Engineer: The target is a YmaF family protein: MREKYTKHVHAYGTRVSFVRDHDHLMLGVSGTPRPLSGNDHDHMISGRTTFDAGHFHTYSVSTGPSVRIWHTQHIHYYEGETDVALEHKHSFADNTERAPYDTSPYDTSYD

The starting nanobody, numbered sequentially like the target, is: QVQLAETGGGLVQPGGARTLSCAASESISDFSGLGWYRQAPGKPRELVAEINRVGITEYGDSLKGRFTISRDNAANTVNLQMNNLAPEDTALYYCNAKRVRNYKLYDYWGQGTQVTVSS

Predicted complex (target, then binder):
């Protein structure tokens, strides 16, 4: 038996808060789905920011649950703060790019 | 209330080019996604292009790299450059903006602008 969501990941991209006269971009691909109650799921968003102002930060957060945007497409909200680098950190809040729900209809065409 | 206004539609010859523009009543930097969809008569609305806050783009499968989405934060517009247009591109083109807050989707649409490709 396959989990409904094991086949997908989400691309993401956002700009972190402006702190100490600079910011960074967070760009990447989420982890695979992690089950939540109600046949829902979330993902991990983790990685390194772009290298700006002579440094980068790391980040690691869980998304919220799926948010349906069309019959077969969904996104996830995420927010948090980077780890500290050079005595500061940045905040961020955004949503992922879309991915399909893995919902294959039951095939009843034999009748 | 978010209002989106499309301009740039009209009649174009096959192989021609057209730029659509969408002006928003609120800052486009507040939206997580901005895009263009199209609908031909008798067909479902389909994605043409979408761009997020950092410039990651997504395009519909059938466009073959002929269309380019961009945003202009200073002009507060999202634009669609369409090249090498074919009769299959004839449709009503809609601007779309998405905002997700507290796990709820807010989805805003313009009235649409017609693009007609004919010989």
């Amino acid at each position: 038996m396959r989990e409904k969501y094991t086949k997908h990941v989400h691309a993401y991209g956002t700009r972190v808060s402006f702190v100490r006269d600079h910011d960074h971009l967070m760009l990447g691909v989420s982890g695979t789905p992690r089950p939540l109650s109600g046949n829902d799921h979330d993902h991990m968003i983790s990685g390194r920011t772009t290298f700006d102002a002579g440094h980068f930060h790391t980040y690691s957060v869980s998304t919220g649950p799926s948010v349906r945007i069309w019959h077969t497409q969904h996104i996830h909200y995420y927010e948090g703060e980077t780890d500290v680098a050079l005595e500061h950190k940045h905040s961020f809040a955004d949503n992922t790019e879309r991915a399909p729900y893995d919902t294959s209809p039951y095939d009843t065409s034999y009748d | 209330q978010v209002q989106l206004a499309e301009t740039g539609g009209g009649l174009v010859q096959p192989g021609g080019a057209r730029t659509l523009s969408c002006a928003a009543s609120e800052s486009i930097s507040d939206f997580s996604g901005l895009g263009w969809y199209r609908q031909a008569p008798g067909k479902p609305r389909e994605l043409v292009a979408e761009i997020n806050r950092v410039g990651i783009t997504e395009y519909g499968d059938s466009l073959k790299g002929r269309f380019t989405i961009s945003r202009d934060n200073a002009a507060n517009t999202v634009n669609l450059q369409m090249n090498n247009l074919a009769p299959e591109d004839t449709a009503l083109y809609y601007c779309n903006a998405k905002r997700v807050r507290n796990y709820k989707l807010y989805d805003y649409w313009g009235q649409g602008t017609q693009v007609t490709v004919s010989s």

Analyst: All structures and outcomes here are a model's predictions, untested by experiment.

Engineer: What does S32F+E50M+I56L do in the binder's CDR1 and CDR2?

Analyst: The starting design has no reliable placement, so its contacts are unknown. The predicted effect is negative. The variant cannot be placed either, leaving the cause unclear.

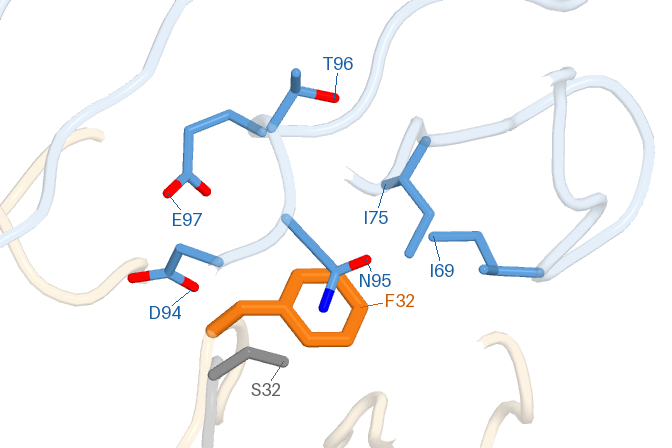
S32F near target I69, I75 and D94 to E97, with the old side chain gray, the new orange and the target blue. Each close-up shows one of several predicted models, with close polar atoms joined by dashes; a bond that most other predictions lack is treated as absent in the text.

Engineer: And E58Y+K98Q, in CDR2 and CDR3?

Analyst: Again without known contacts to start from, the variant is less likely to bind, by the model. Its position stays uncertain, and the start remains the reference.

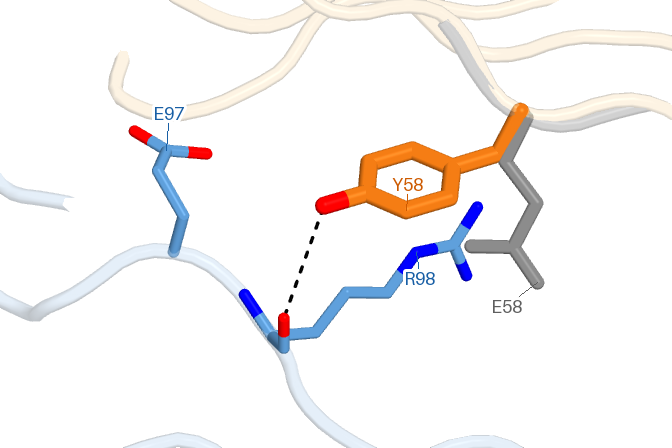
E58Y near target E97 and R98, with the old binder overlaid on the new pose.

Engineer: What about G33R+I56L, in CDR1 and CDR2?

Analyst: Neither old residue has a known partner. The predicted effect is strongly positive, making this the reference. A definite pose appears: binder R33 lies against target N95 and E97, hydrogen-bonds to the T96 backbone and forms a salt bridge with E97, despite the target's positive R98 nearby. Binder L56 rests on target Y12 and E97. Arginine plausibly supplies an anchor that glycine cannot.

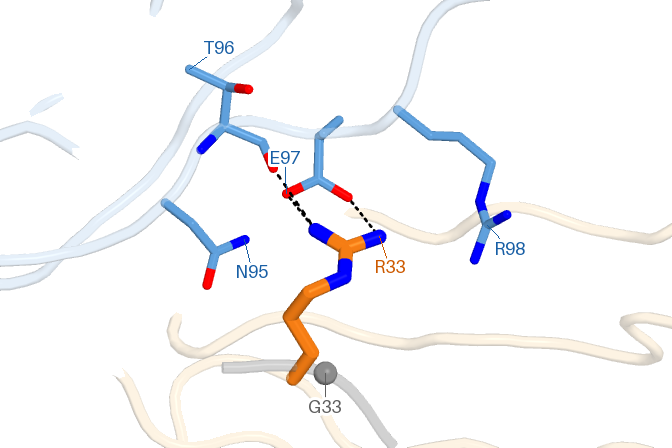
G33R beside target N95, T96, E97 and R98.

Engineer: R33G+E58Y removes that arginine and a glutamate lying against target R98, near E97. What follows?

Analyst: It is computed to be highly unfavorable. The pose becomes uncertain again although L56 remains, which supports R33 as an anchor, though E58Y may contribute.

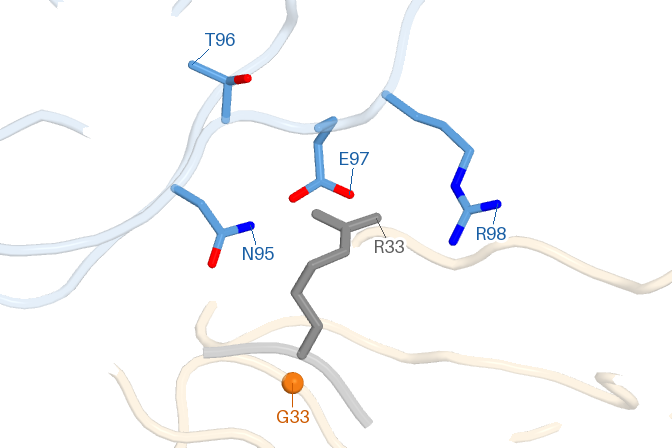
R33G beside target N95 through R98.

Engineer: How does L56N+Y103F+L105F fare? Besides the leucine on target Y12 and E97, it changes CDR3, where Y103 contacts target Y77 and hydrogen-bonds to E79, and L105 grazes target V67, I69, I75 and N95.

Analyst: The predicted effect is negative. F103 meets target E79 without the hydroxyl needed for that bond, F105 meets target Y77, and N56 has no stable partner. Lost packing and hydrogen bonding may both matter.

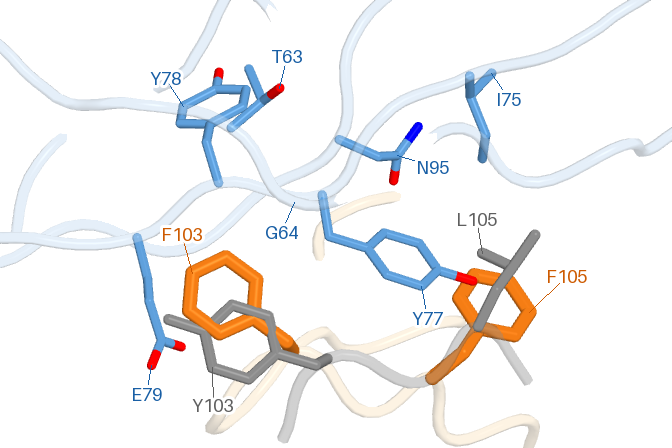
Y103F+L105F near target I75, Y77, E79 and N95.

Engineer: N52E+L56F changes the same leucine and a CDR2 asparagine that hydrogen-bonds to target E97 and the G13 backbone. The result?

Analyst: By the model, binding is less likely. E52 puts negative charge beside target E97, which F56 only brushes. The pose shifts and binder R33 loses its salt bridge, suggesting that repulsion disturbs the anchor.

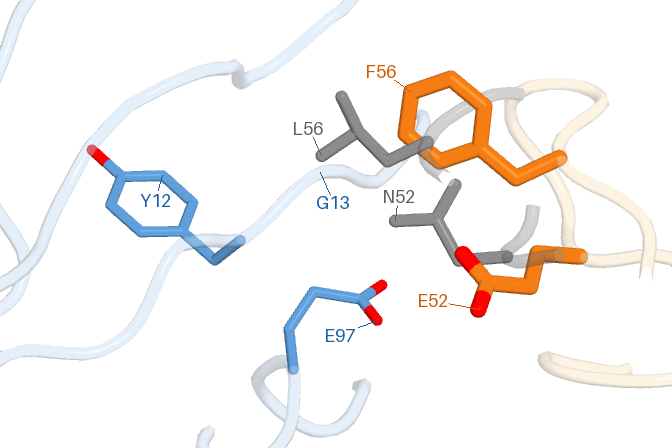
N52E+L56F beside target Y12, G13 and E97.

Engineer: What of V54I+R101I+N102F? In CDR2, V54 rests on target G13, T14 and L27; in CDR3, R101 has no lasting contact and N102 grazes target Y77.

Analyst: This is computed to be highly favorable and becomes the reference. I54 stays on target G13 and T14, while F102 presses against target Y77 and I101 brushes it. Covering that aromatic ring with nonpolar side chains probably helps, but no swap is isolated.

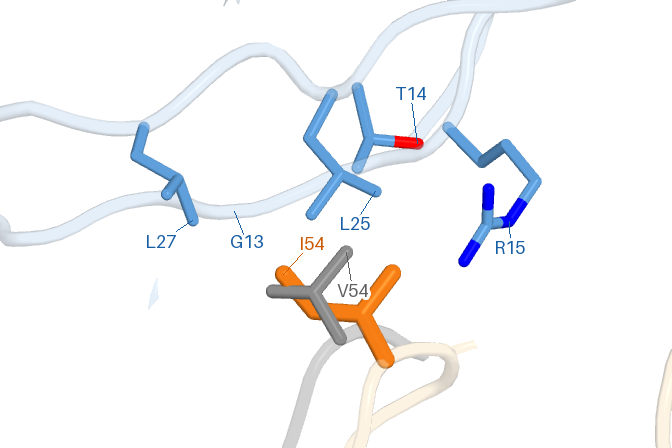
V54I among target G13, T14, R15, L25 and L27.

Engineer: And S32N+I54V? S32 contacts and hydrogen-bonds to target N95, and I54 sits on target G13 and T14.

Analyst: The predicted effect is strongly negative. N32 still touches target N95 but bonds to D94, while V54 keeps the isoleucine's partners. These modest changes hardly explain the loss.

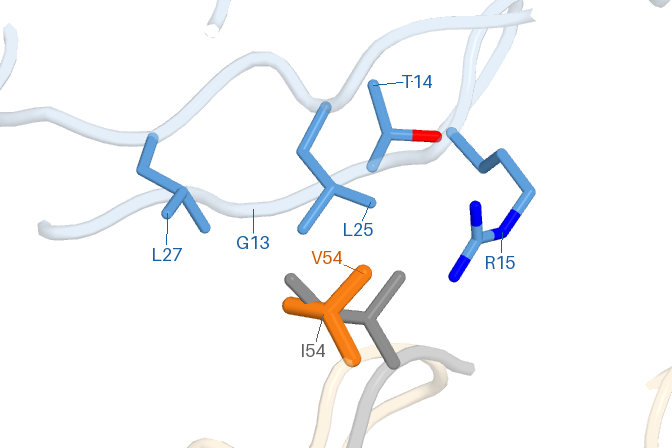
I54V near target G13, T14, L25 and L27.

Engineer: N52R+R53Y+I101Y replaces a hydrogen bond to target E97, a CDR2 salt bridge to target D94 and a light touch on target Y77, respectively. What happens?

Analyst: The model makes binding far less likely, and no dependable pose remains. Putting bulkier groups into CDR2's polar network may be responsible.

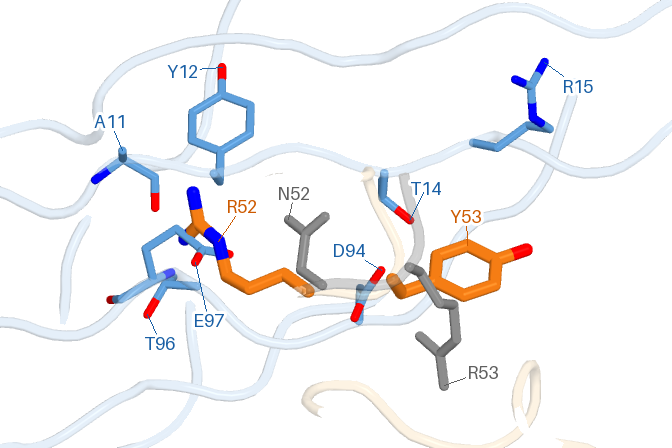
N52R+R53Y overlaid on the earlier pose, near target Y12, T14, D94 and E97.

Engineer: How about R33H+F102L? R33 now engages target I75, T96 and E97, and F102 covers target Y77.

Analyst: The pair is computed to be very unfavorable. H33 hydrogen-bonds to target E97 but lacks the salt bridge and backbone bond, and L102 only skims target Y77. Both replacements may be too short, and histidine is mostly uncharged.

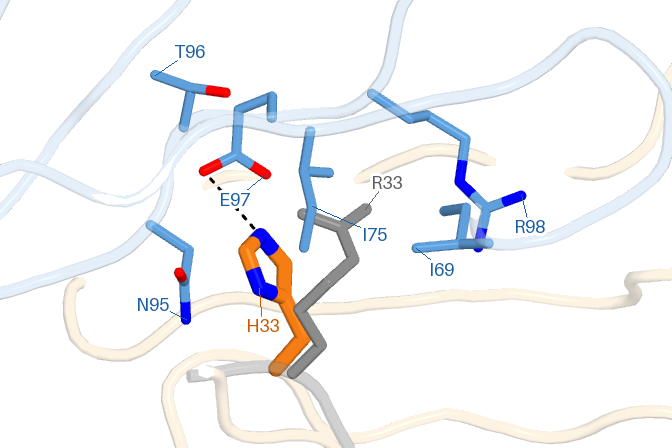
R33H near target I75, N95, T96 and E97.

Engineer: And L56Y+V100I? L56 grazes target Y12 and G13. In CDR3, V100 nestles against target V67 and I75, its backbone bonding to target N95.

Analyst: A large negative effect is predicted. Y56 contacts target Y12, L27 and E97, while I100 moves to target Y77 and N95 without the backbone bond. Added bulk may spoil a close fit.

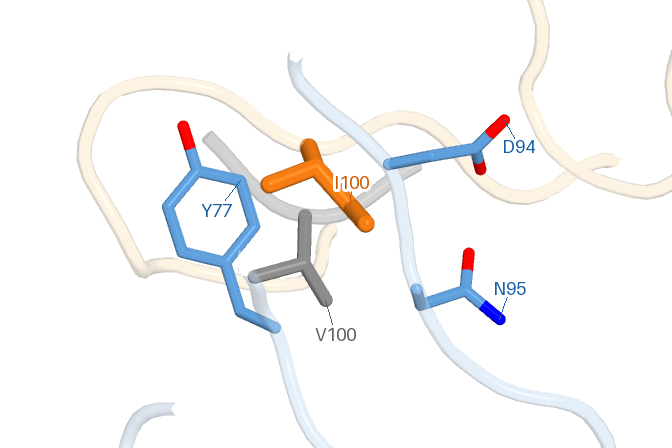
V100I near target Y77, D94 and N95, with the old binder overlaid on the new pose.

Engineer: R99T+F102M+L105V alters CDR3 residues that respectively brush target N95, cover Y77 and lean on I69. How does it compare?

Analyst: It is less likely to bind, by the model. T99 has no stable partner, M102 just reaches target Y77, and V105 skims target V67 and I69. Thinner hydrophobic packing is a likely cause.

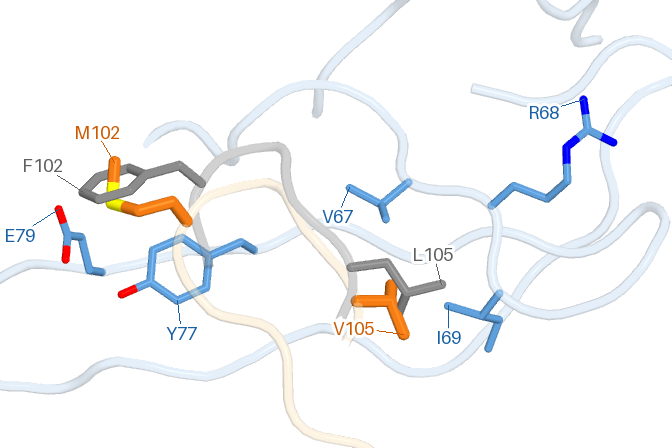
F102M+L105V near target V67, I69, Y77 and E79.

Engineer: What does S32Y+R53L do, given the serine's bond to target N95 and the arginine's bridge to target D94?

Analyst: Its predicted effect is strongly negative, and the binder can no longer be placed reliably. Losing the charge pair could matter, as could the tyrosine.

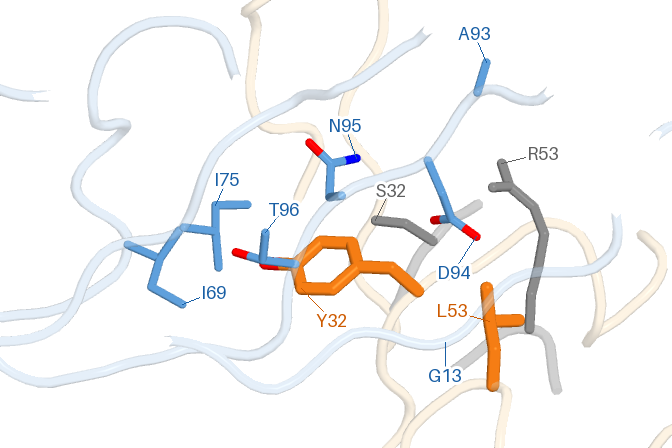
S32Y+R53L near target G13, A93, D94 and N95.

Engineer: And S32N+I54V+Y103G? S32 meets target N95, I54 meets target G13 and T14, and Y103 now only grazes target P65 and V67.

Analyst: Binding is far less likely, by the model. N32 again bonds to target D94, V54 keeps the same partners, and G103 skims target V67 and Y77. The first two swaps already do badly together, so the glycine's part is unclear.

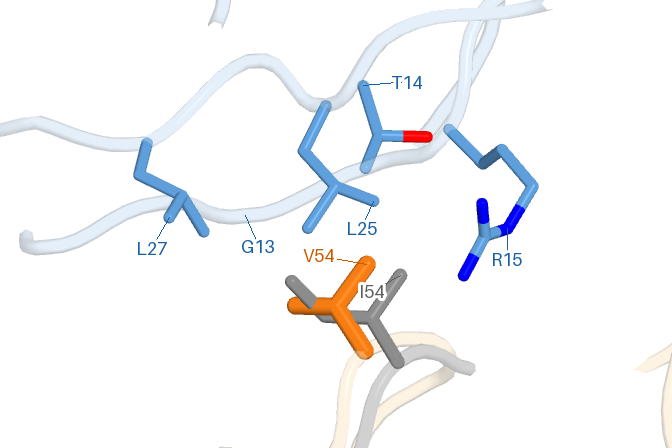
I54V beside target G13, T14, R15, L25 and L27.

Engineer: What about E58W+I101F? E58 forms a salt bridge with target R98, and I101 brushes target Y77.

Analyst: It is computed to be highly unfavorable. W58 finds no lasting contact, and F101 still only brushes target Y77. A charge pair disappears with little packing in return, which may explain part of the loss.

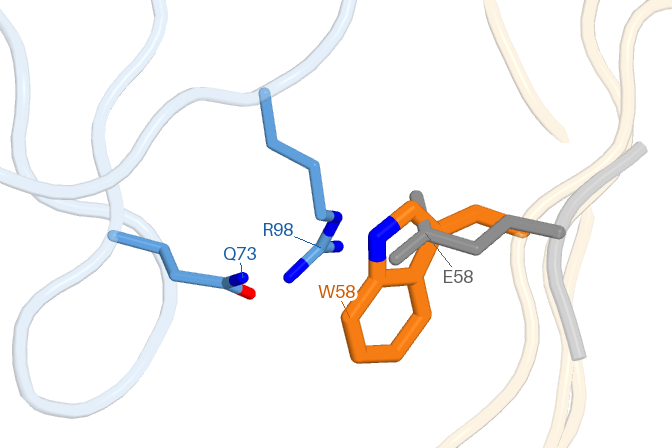
E58W near target Q73 and R98.

Engineer: S29F+S32F changes two CDR1 serines, the first without a stable partner, the second bonded to target N95. What is predicted?

Analyst: A positive effect, so this becomes the reference. Neither phenylalanine holds a target contact. Elsewhere, binder R53 gains a hydrogen bond to target T14 and binder I54 reaches target L25, while binder E58 loses its salt bridge. The benefit may be indirect, through loop shape.

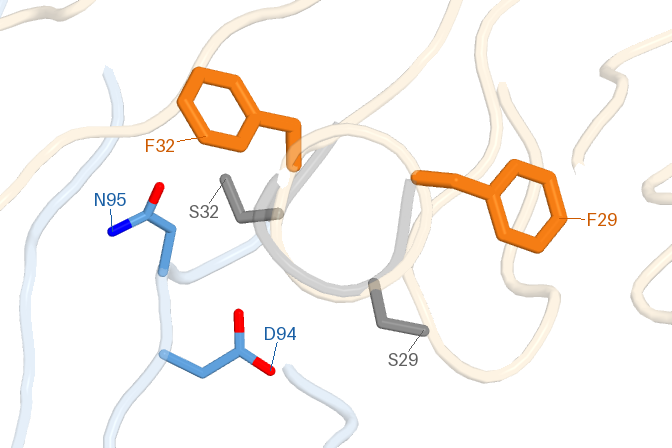
S29F+S32F with target D94 and N95.

Engineer: And E50F+I54A+R99Y? E50 pairs with target R98 near E97, I54 covers target G13, T14 and L25, and R99 grazes target A93 through N95.

Analyst: The model finds this far less likely to bind. Y99 lies against target D94 and N95, but F50 has no steady partner and A54 misses target L25. Binder Y37 also loses its bond to target R98. These losses probably outweigh the gains.

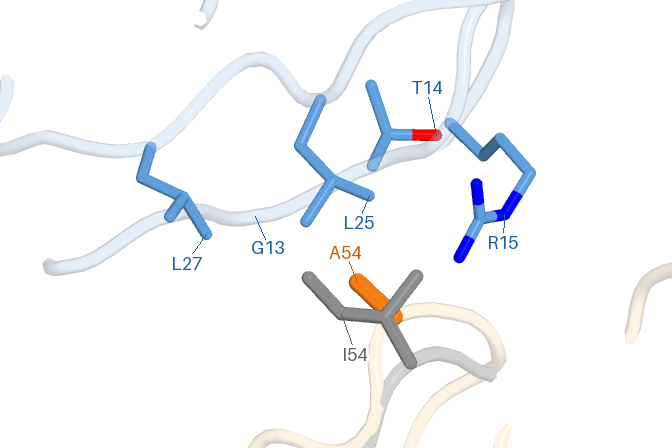
I54A among target G13, T14, L25 and L27.

Engineer: How does R53L+L56Y do? R53 bonds to target T14 and D94, and L56 rests on target E97.

Analyst: It is computed to be unfavorable. L53 merely skims target D94, and Y56 lies on target L27 instead. Leucine can make neither of the arginine's polar bonds, a plausible cost.

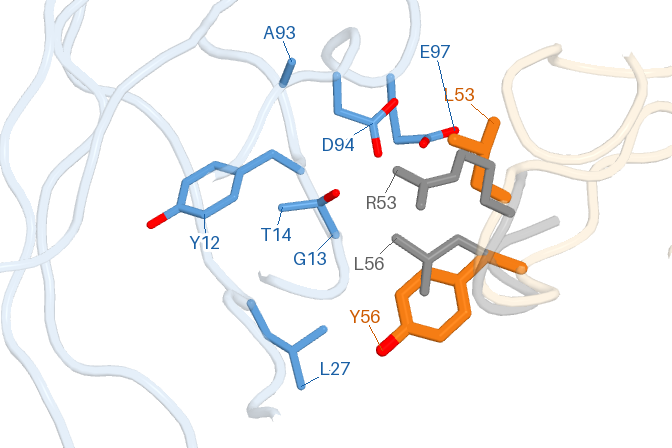
R53L+L56Y near target T14, L27, D94 and E97.

Engineer: And R53K+E58S, changing that same arginine and the glutamate resting on target R98?

Analyst: The predicted effect is about neutral, so the reference stays. K53 keeps both bonds to target T14 and D94, while S58 only grazes target R98. This suggests that either positive side chain serves at 53, and that E58 matters little in this pose.

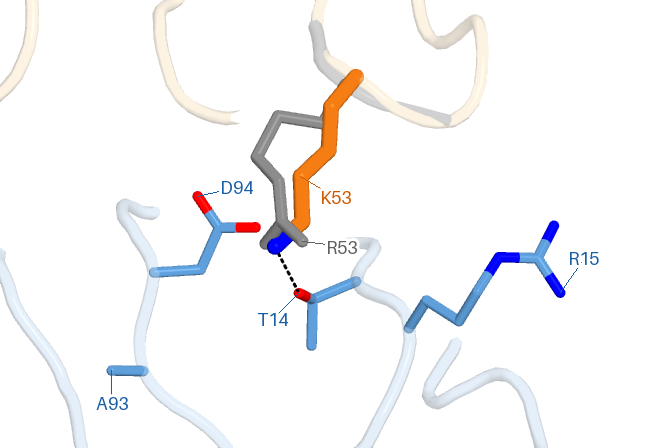
R53K beside target T14, R15, A93 and D94.

Engineer: Which design is best overall?

Analyst: The one carrying S29F+S32F+G33R+V54I+I56L+R101I+N102F, which has a confident pose and is predicted to be far more likely to bind than the start: QVQLAETGGGLVQPGGARTLSCAASESIFDFFRLGWYRQAPGKPRELVAEINRIGLTEYGDSLKGRFTISRDNAANTVNLQMNNLAPEDTALYYCNAKRVIFYKLYDYWGQGTQVTVSS

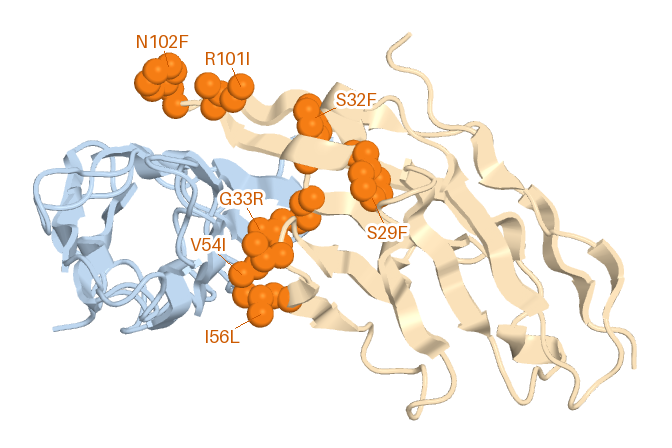
The whole final complex, with the target pale blue, the binder pale orange and side chains that differ from the start as orange spheres.

Engineer: So what does this target want from a binder?

Analyst: The predictions favor matched charges flanked by nonpolar packing. Target E97 takes binder R33, which also reaches the T96 backbone, and neutral N52. Target D94 takes arginine or lysine at binder 53, and target R98 pairs with binder E50.

Around these, binder I54 covers target G13, T14 and L25, and binder L56 rests on target E97. CDR3's V100, F102 and L105 cover target V67, I75, Y77 and I69, while framework Y37, R45 and W109 surround target W70. Phenylalanines at binder 29 and 32 are favored together, without steady target contact.

The predictions argue against removing the positive charge at binder 33 or 53, putting charge at 52, shrinking 54 or 102, or adding bulk at 50, 56, 58 or 100. Because the swaps come in groups, each single-position preference remains an inference.